# Minibinder mutants against an Actinomycetes monooxygenase

Target, a monooxygenase from Actinomycetes: MPVVVVATLTAKPESVDTVREILTAAVEEVHGEPGCQLYSLHQTGETFVFVEQWADEEALKVHSSAPAVAKMFTAAGEHLTGQPDIKMLQPIPAGNSSKGQLRP

Starting binder: MSKFEKDKKALLKYKRTILRSFLGDVLSEEEIKEAVKLLDKAFDEAAAEVPDDEEKKIEEAHEIWAEFIDIAFKIAKARRAERAAQQ

This is the structural model for those sequences.
């Protein structure tokens, strides 16, 4: 069963551009990870949000040990205001299939 | 602070967040704190085996986390099953 993750990271004001570069660089590498169905980066002000979908919990567990996410956090860690907020979610598909879920 | 110490601190912060976010329904805050202390110690012990190779220190830390998170997910699965049986 797919797992959706929403991860929110907030950059220190002086580091917004640096954080954007670090997070953007990780995206292509994560797309190559097994079971990655969506890994999409968003920004509002100093806040960055990943919206993710993984094929199952095993894929997410493997991602948590993968080099891309480790490099991302070692590079970005000093530039963030605190710990990321990470929510692991079960999709509830509903209505039109192209509108009521992130990825089929 | 050395590169390893900076990287370790960033990784442990992330690992704490992962444990809380993915397993916090079945791990207490005390258990999460103890897990992070054990990881911190294990990272230091592994790094001491390769004092002259900073890249290898980080590789060892990745391997330790991979083993740790696998065990943690097995424990979480068992605890969730036990809770379901109590309903």
């Amino acid at each position: 069963m797919p797992v959706v993750v929403v991860a929110t990271l907030t950059a220190k004001p002086e580091s917004v551009d640096t954080v954007r570069e670090i997070l953007t660089a990780a995206v292509e590498e994560v797309h190559g990870e097994p079971g990655c169905q969506l890994y999409s980066l968003h920004q509002t002000g100093e806040t960055f949000v990943f919206v993710e979908q993984w094929a199952d919990e095993e894929a997410l567990k493997v991602h948590s040990s993968a080099p891309a996410v480790a490099k991302m956090f070692t590079a970005a860690g000093e530039h963030l205001t605190g710990q990321p907020d990470i929510k692991m979610l079960q999709p509830i598909p509903a209505g039109n299939s192209s509108k009521g879920q992130l990825r089929p | 602070m050395s590169k390893f110490e900076k990287d370790k601190k960033a990784l442990l912060k992330y690992k704490r967040t992962i444990l809380r976010s993915f397993l916090g329904d079945v791990l207490s805050e005390e258990e999460i704190k103890e897990a992070v202390k054990l990881l911190d110690k294990a990272f230091d012990e592994a790094a001491a085996e390769v004092p002259d190779d900073e890249e290898k220190k980080i590789e060892e830390a990745h391997e330790i986390w991979a083993e740790f998170i696998d065990i943690a997910f097995k424990i979480a699965k068992a605890r969730r099953a036990e809770r379901a049986a109590q309903q």

All structures and binding outcomes here come from computation, and none has been measured.

1. Against the starting binder, which is the first parent, a mutant with glutamate in place of Lys13, arginine in place of Ala66 and leucine in place of Phe73 is predicted to lose on binding. In the parent, Lys13 on helix 1 rests against target Gln83, while on helix 3 Ala66 grazes target Ser65 and Phe73 leans on target Lys61. The mutant cannot be placed reliably, so the cause is unclear.

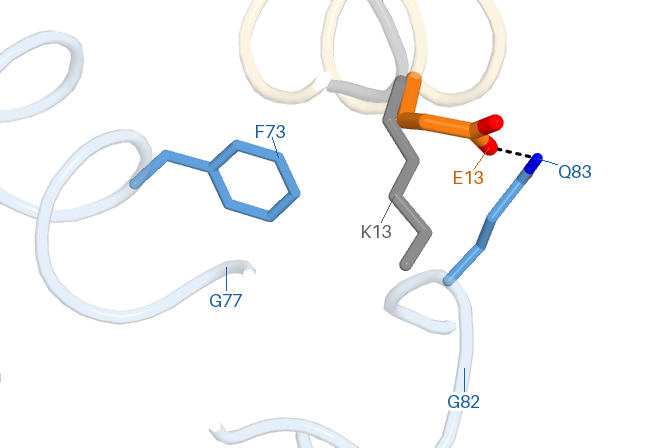
Glutamate in place of Lys13 near target Phe73, Gly77 and Gln83, with the old side chain gray, the new one orange and the target's residues blue. These views use one predicted model apiece and draw its polar contacts as dashes; the discussion ignores those that don't recur across predictions.

2. With leucine in place of Tyr14, glycine in place of Ser21 and tyrosine in place of Trp65, the complex shows improved predicted binding. Leu14 keeps target Phe73 but gives up Val69 and Ile86. Gly21 loses the serine's hydrogen bond to the target's Ile86 backbone, and Tyr65 keeps only the tryptophan's bond to the Ser64 backbone. Binder Ile18 and Phe22 now reach target Ser64 and Val5 respectively, so smaller side chains may let helix 1 settle closer. This mutant becomes the parent.

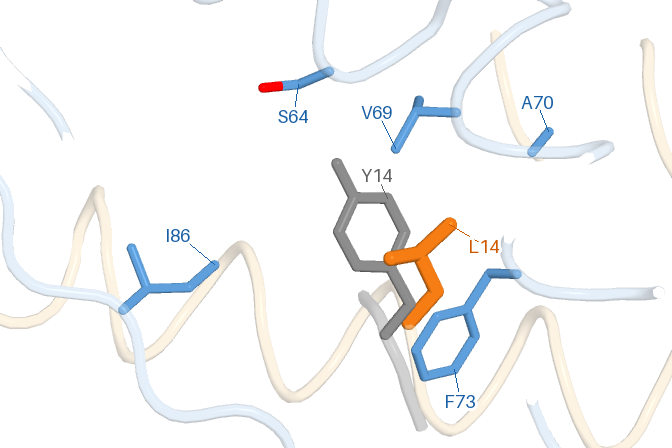
Leucine in place of Tyr14, with target Val69, Phe73 and Ile86.

3. With asparagine in place of both Ala10 and Arg16, the computed affinity rises. Asn10 keeps the alanine's contacts with target Phe73 and Thr74 and extends to Gly77. Asn16 hydrogen-bonds to target Gln83, which the arginine only brushed. Short amides seem to suit this partly polar edge, and both are carried forward.

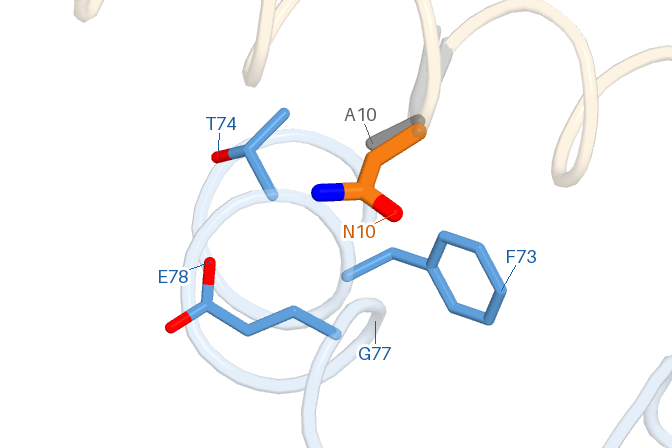
Asparagine in place of Ala10, with target Phe73, Thr74 and Gly77.

4. Swap in arginine in place of Lys6, asparagine in place of Leu11 and leucine in place of Ala66, and the binder is predicted to end up much weaker. Leu11 lay against target Ala70 and Thr74, but the polar Asn11 makes no lasting contact. Arg6 loses a faint touch on target Glu78, and Leu66 only skims target Ser65. Binder Asp7 and Asn10 also leave Thr74, suggesting that this end of helix 1 loosens without its hydrophobic anchor.

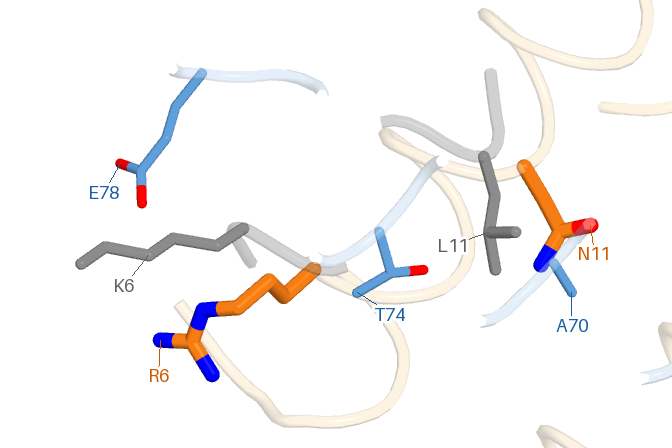
Asparagine in place of Leu11 and arginine in place of Lys6, with target Ala70, Thr74 and Glu78.

5. With glutamate in place of Lys13 and leucine in place of both Ile18 and Phe22, the modelled interaction loses much of its strength against the parent. There, Lys13 lies against target Phe73, Ile18 against Ser64, and Phe22 in a hydrophobic patch of Val5, Leu60, Ile86 and Met88. No dependable binding mode emerges. Glu13 is shared with mutant 1, which makes it a suspect without isolating it.

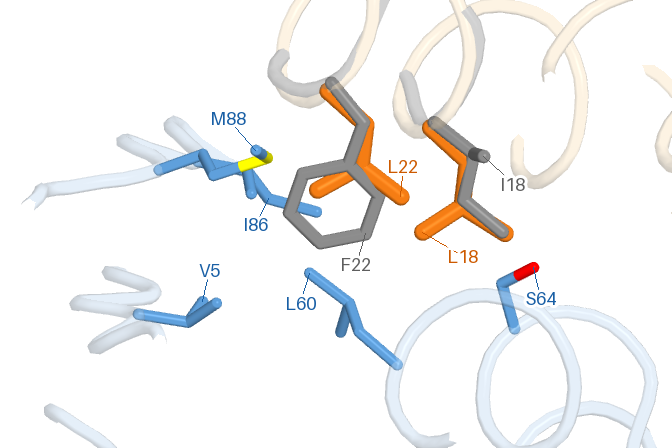
Leucine in place of Phe22 and Ile18, with target Val5, Leu60, Ser64, Ile86 and Met88.

6. The mutant with arginine in place of Lys6, threonine in place of Phe73 and tyrosine in place of Arg80 is expected to bind the target far worse. The parent's Phe73 covers target Lys61 and Ser64, and its Arg80 forms a salt bridge with target Glu57. Threonine offers less surface and tyrosine has no positive charge, so helix 3 may lose its grip, though the mutant's placement is too uncertain to tell.

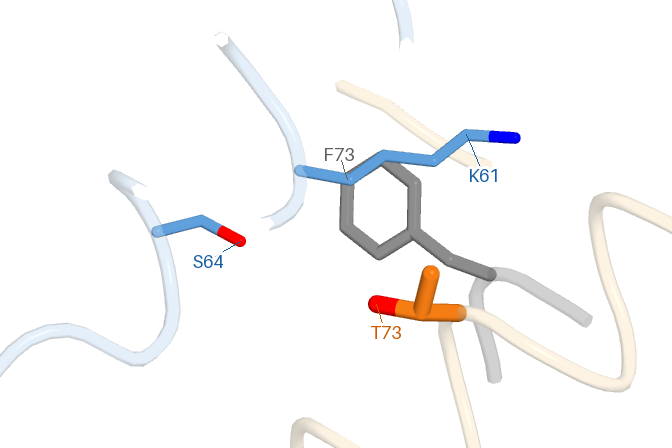
Threonine in place of binder Phe73, with target Lys61 and Ser64.

7. Against the parent, isoleucine in place of Leu14, threonine in place of Ile18 and histidine in place of Phe22 lose heavily on predicted binding. Leu14 sits against target Val69 and Phe73 in the parent, and Ile18 and Phe22 continue its nonpolar stripe along helix 1. The mutant has no trustworthy docked position, possibly because threonine and histidine make that stripe too polar.

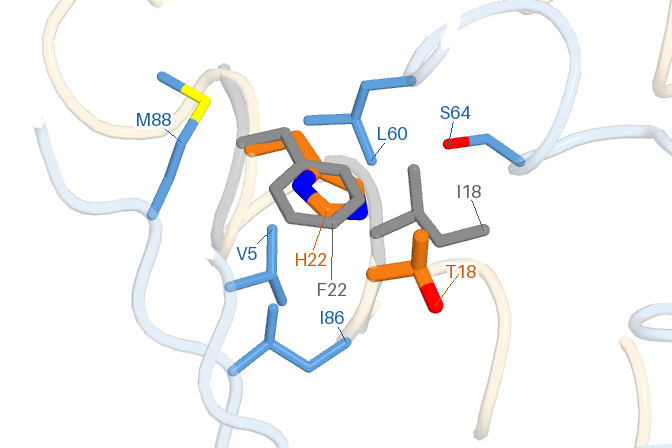
Histidine in place of Phe22 and threonine in place of Ile18, with target Leu60, Ser64, Ile86 and Met88.

8. With valine in place of Phe22 and phenylalanine in place of Ala66, the modelled complex shows severely impaired binding. Val22 retains only Met88 of the target's hydrophobic patch, probably being too short to fill it, and Phe66 just meets target Ser65 as alanine did. Binder Leu11 leaves target Ala70 and Thr74, and new hydrogen bonds from binder Asn10 and Lys13 to the target backbone do not compensate.

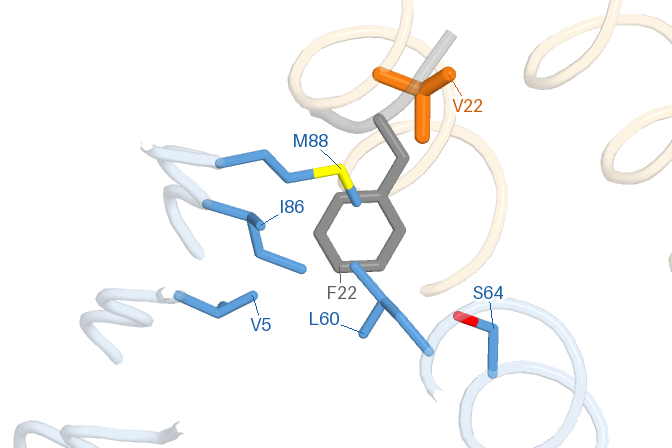
Valine in place of Phe22, with target Val5, Leu60, Ile86 and Met88.

9. With methionine in place of Gly21 and glutamine in place of Phe22, the predicted affinity falls sharply. Gly21 sits just off target Ile86 and Met88, beside the patch that Phe22 fills. The mutant's position is unresolved, but methionine may crowd the target's strand, and a polar amide is a poor chemical match for that patch.

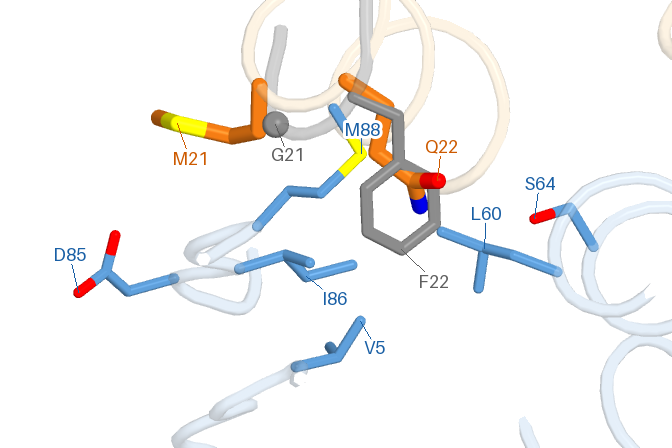
Glutamine in place of Phe22 and methionine in place of Gly21, with target Leu60, Ile86 and Met88.

10. Swap in threonine in place of Asp7, lysine in place of Leu11 and glycine in place of Tyr65, and the result is a far weaker binder in the model. None of the new residues holds on to the target. Lost are Asp7's contact with target Thr74, Leu11's with Ala70 and Thr74, and Tyr65's with Ala70 and the Ser64 backbone. Binder Asn10 detaches too. Both helices seem to need nonpolar bulk around target Ala70.

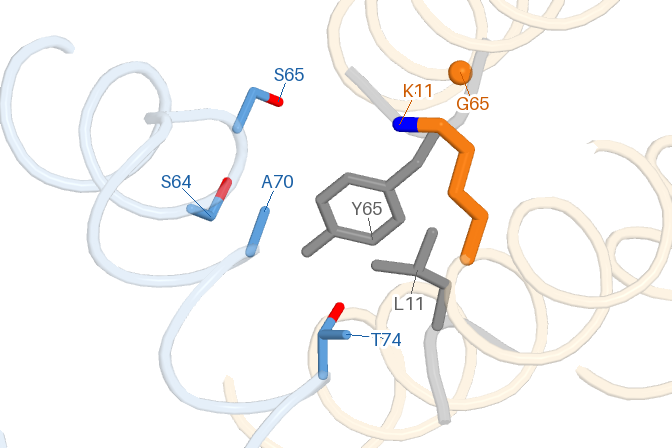
Glycine in place of Tyr65 and lysine in place of Leu11, with target Ser64, Ala70 and Thr74.

11. With leucine in place of Phe22 alone, the computed interaction gains strength over the parent. Leu22 keeps target Leu60, Ile86 and Met88 and drops Val5. The contacts do not explain the gain, though a branched aliphatic chain may fit the patch more comfortably than a ring. The loss in mutant 5 therefore probably involves Glu13 or Leu18. Leu22 is carried forward.

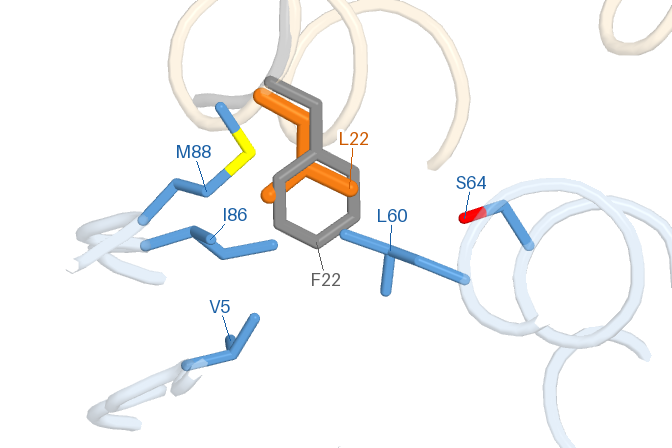
Leucine in place of Phe22, with target Val5, Leu60, Ile86 and Met88.

12. The mutant with serine in place of Lys6, phenylalanine in place of Leu11 and glycine in place of Lys13 is predicted to bind much worse. Ser6 cannot make the salt bridge that this parent's Lys6 forms with target Glu78. Gly13 gives up target Phe73 and nearly all contact with Gln83. Phe11 fails to engage target Ala70 and Thr74, hinting that shape matters there as well as hydrophobicity.

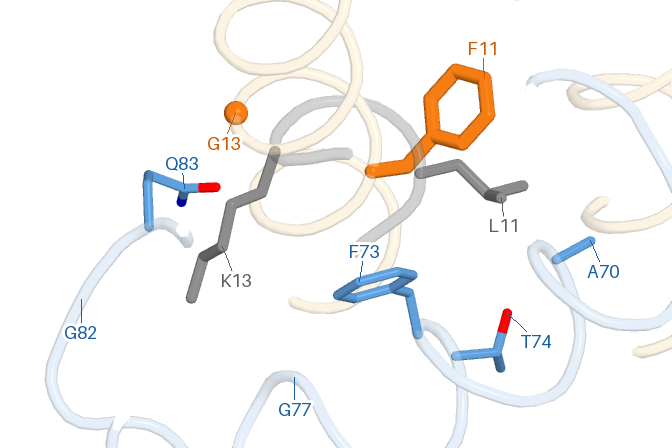
Glycine in place of Lys13 and phenylalanine in place of Leu11, with target Ala70, Phe73, Thr74 and Gln83.

13. Against the parent, serine in place of Thr17 with aspartate in place of both Glu45 and Lys74 likely wins on modelled binding. Ser17 stays against target Pro84 and Ile86, trading a hydrogen bond to Gln83 for one to the Pro84 backbone. Asp74 forms a salt bridge with target Lys61, where the lysine brought like charges together. Position 45, on helix 2, is clear of the target either way. The charge reversal is a plausible contributor but is not isolated. All three enter the parent.

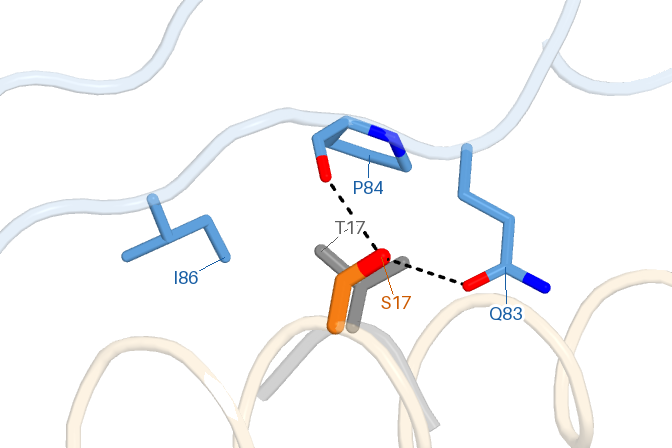
Serine in place of Thr17, with target Gln83, Pro84 and Ile86.

14. With glutamate in place of both Gly21 and Phe73, and tryptophan in place of Tyr65, the complex shows greatly impaired predicted binding. Glu21 lies along target Ile86 to Met88 and bonds to the Met88 backbone. Trp65 moves from target Ala70 toward Ser64 and Ser65. Glu73 pairs with target Lys61 but abandons Leu60 and Ser64. The binder shifts, taking its Asn10 and Leu11 off target Thr74, so the new polar contacts appear to come at the cost of packing.

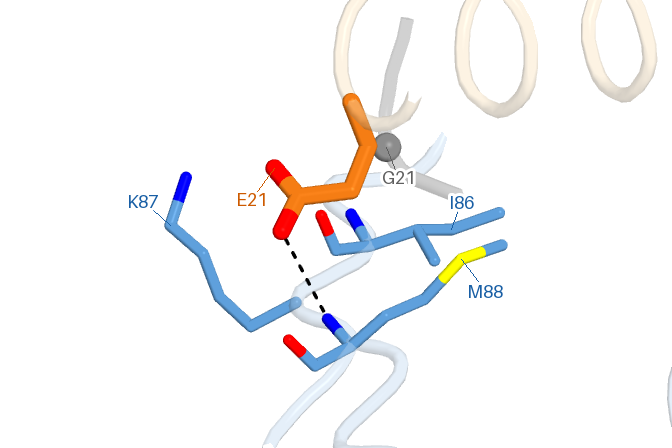
Glutamate in place of Gly21, with target Ile86, Lys87 and Met88.

15. With aspartate in place of both Asn10 and Asn16, and leucine in place of Lys13, the computed affinity holds about steady. Asp10 keeps target Phe73 and Thr74 but not Gly77, Asp16 preserves the hydrogen bond to Gln83, and Leu13 only grazes Phe73 and Gln83. This edge seems to accept acids shaped like the amides and not to require a positive charge at 13. The parent is retained.

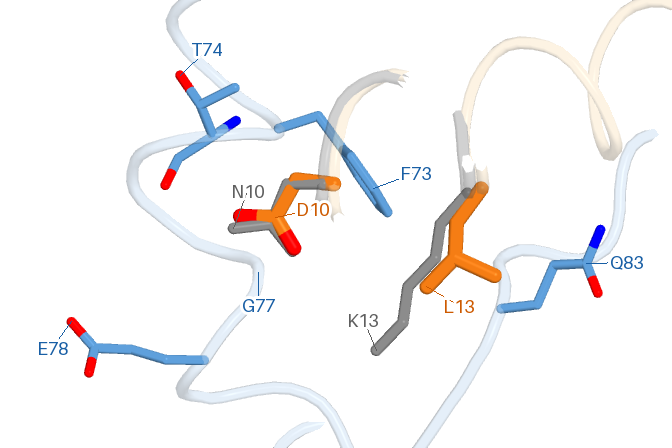
Aspartate in place of Asn10 and leucine in place of Lys13, with target Phe73, Thr74, Gly77 and Gln83.

16. Swap in arginine in place of Lys6, serine in place of Asp7 and tyrosine in place of Asp70, and the binder is expected to be much weaker. Arg6 keeps the salt bridge to target Glu78. Ser7 makes only slight contact with target Thr74, and binder Leu11 leaves that residue. Tyr70 still meets target Lys61 but lacks the aspartate's complementary charge and its hydrogen bond to Ser65. Either change could outweigh the new bonds from binder Asn10 and His62 to Thr74.

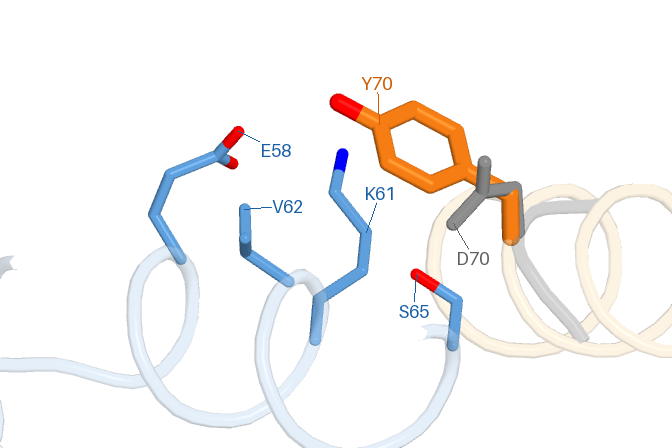
Tyrosine in place of Asp70, with target Lys61 and Ser65.

17. With tyrosine in place of Leu11 and threonine in place of Ser17, the predicted interaction loses a great deal of strength against the parent. Tyr11 makes no stable contact where leucine met target Ala70 and Thr74, and binder Lys6 loses its salt bridge to target Glu78. Thr17 switches back from the target's Pro84 backbone to Gln83, as in earlier parents, so tyrosine is the likelier cause.

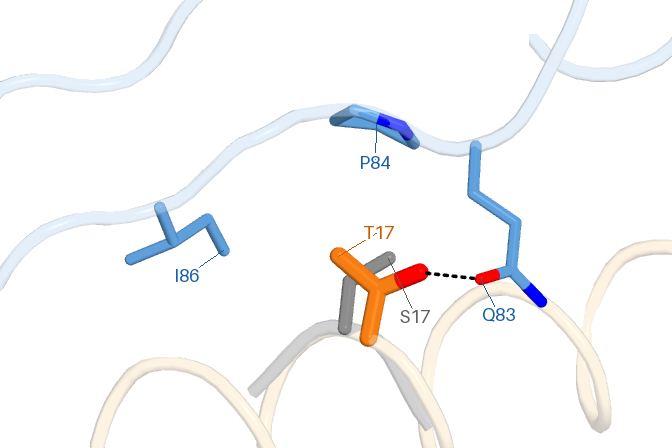
Threonine in place of Ser17, with target Gln83, Pro84 and Ile86.

The best design is mutant 13, which includes the mutations of mutants 2, 3 and 11. It has a confidently modelled interface and is predicted to bind far better than the starting binder.

Final sequence: MSKFEKDKKNLLKLKNSILRGLLGDVLSEEEIKEAVKLLDKAFDDAAAEVPDDEEKKIEEAHEIYAEFIDIAFDIAKARRAERAAQQ

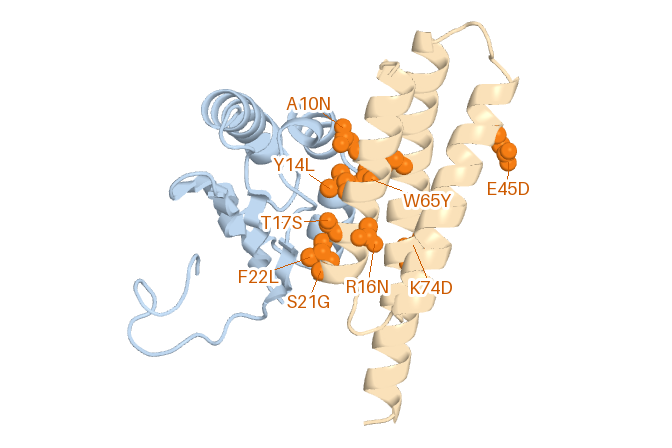
The final complex, with the target pale blue, the binder pale orange and side chains that differ from the start as orange spheres.

The predictions favor a binder whose helix 1 presents mid-sized aliphatic side chains: Leu11 against target Ala70 and Thr74, Leu14 against Val69 and Phe73, Ile18 against Ser64, and Leu22 in the patch of Val5, Leu60, Ile86 and Met88. Small residues at 17 and 21 suit the target's Pro84 to Met88 stretch, short amides or acids suit 10 and 16, and Lys6 pairs with target Glu78. On helix 3 they favor aromatics at 65 and 73, with tyrosine at 65 bonding to the target's Ser64 backbone, acids at 70 and 74 beside target Lys61, and Arg80 opposite Glu57.

They disfavor polar or aromatic residues at binder position 11, short or polar ones at 22, long ones at 21, glutamate at 13, bulk at 66, loss of the ring at 73, and polar contacts gained at the expense of packing. Only leucine at 22 is tested alone, so the other preferences are inferred from mutations made together.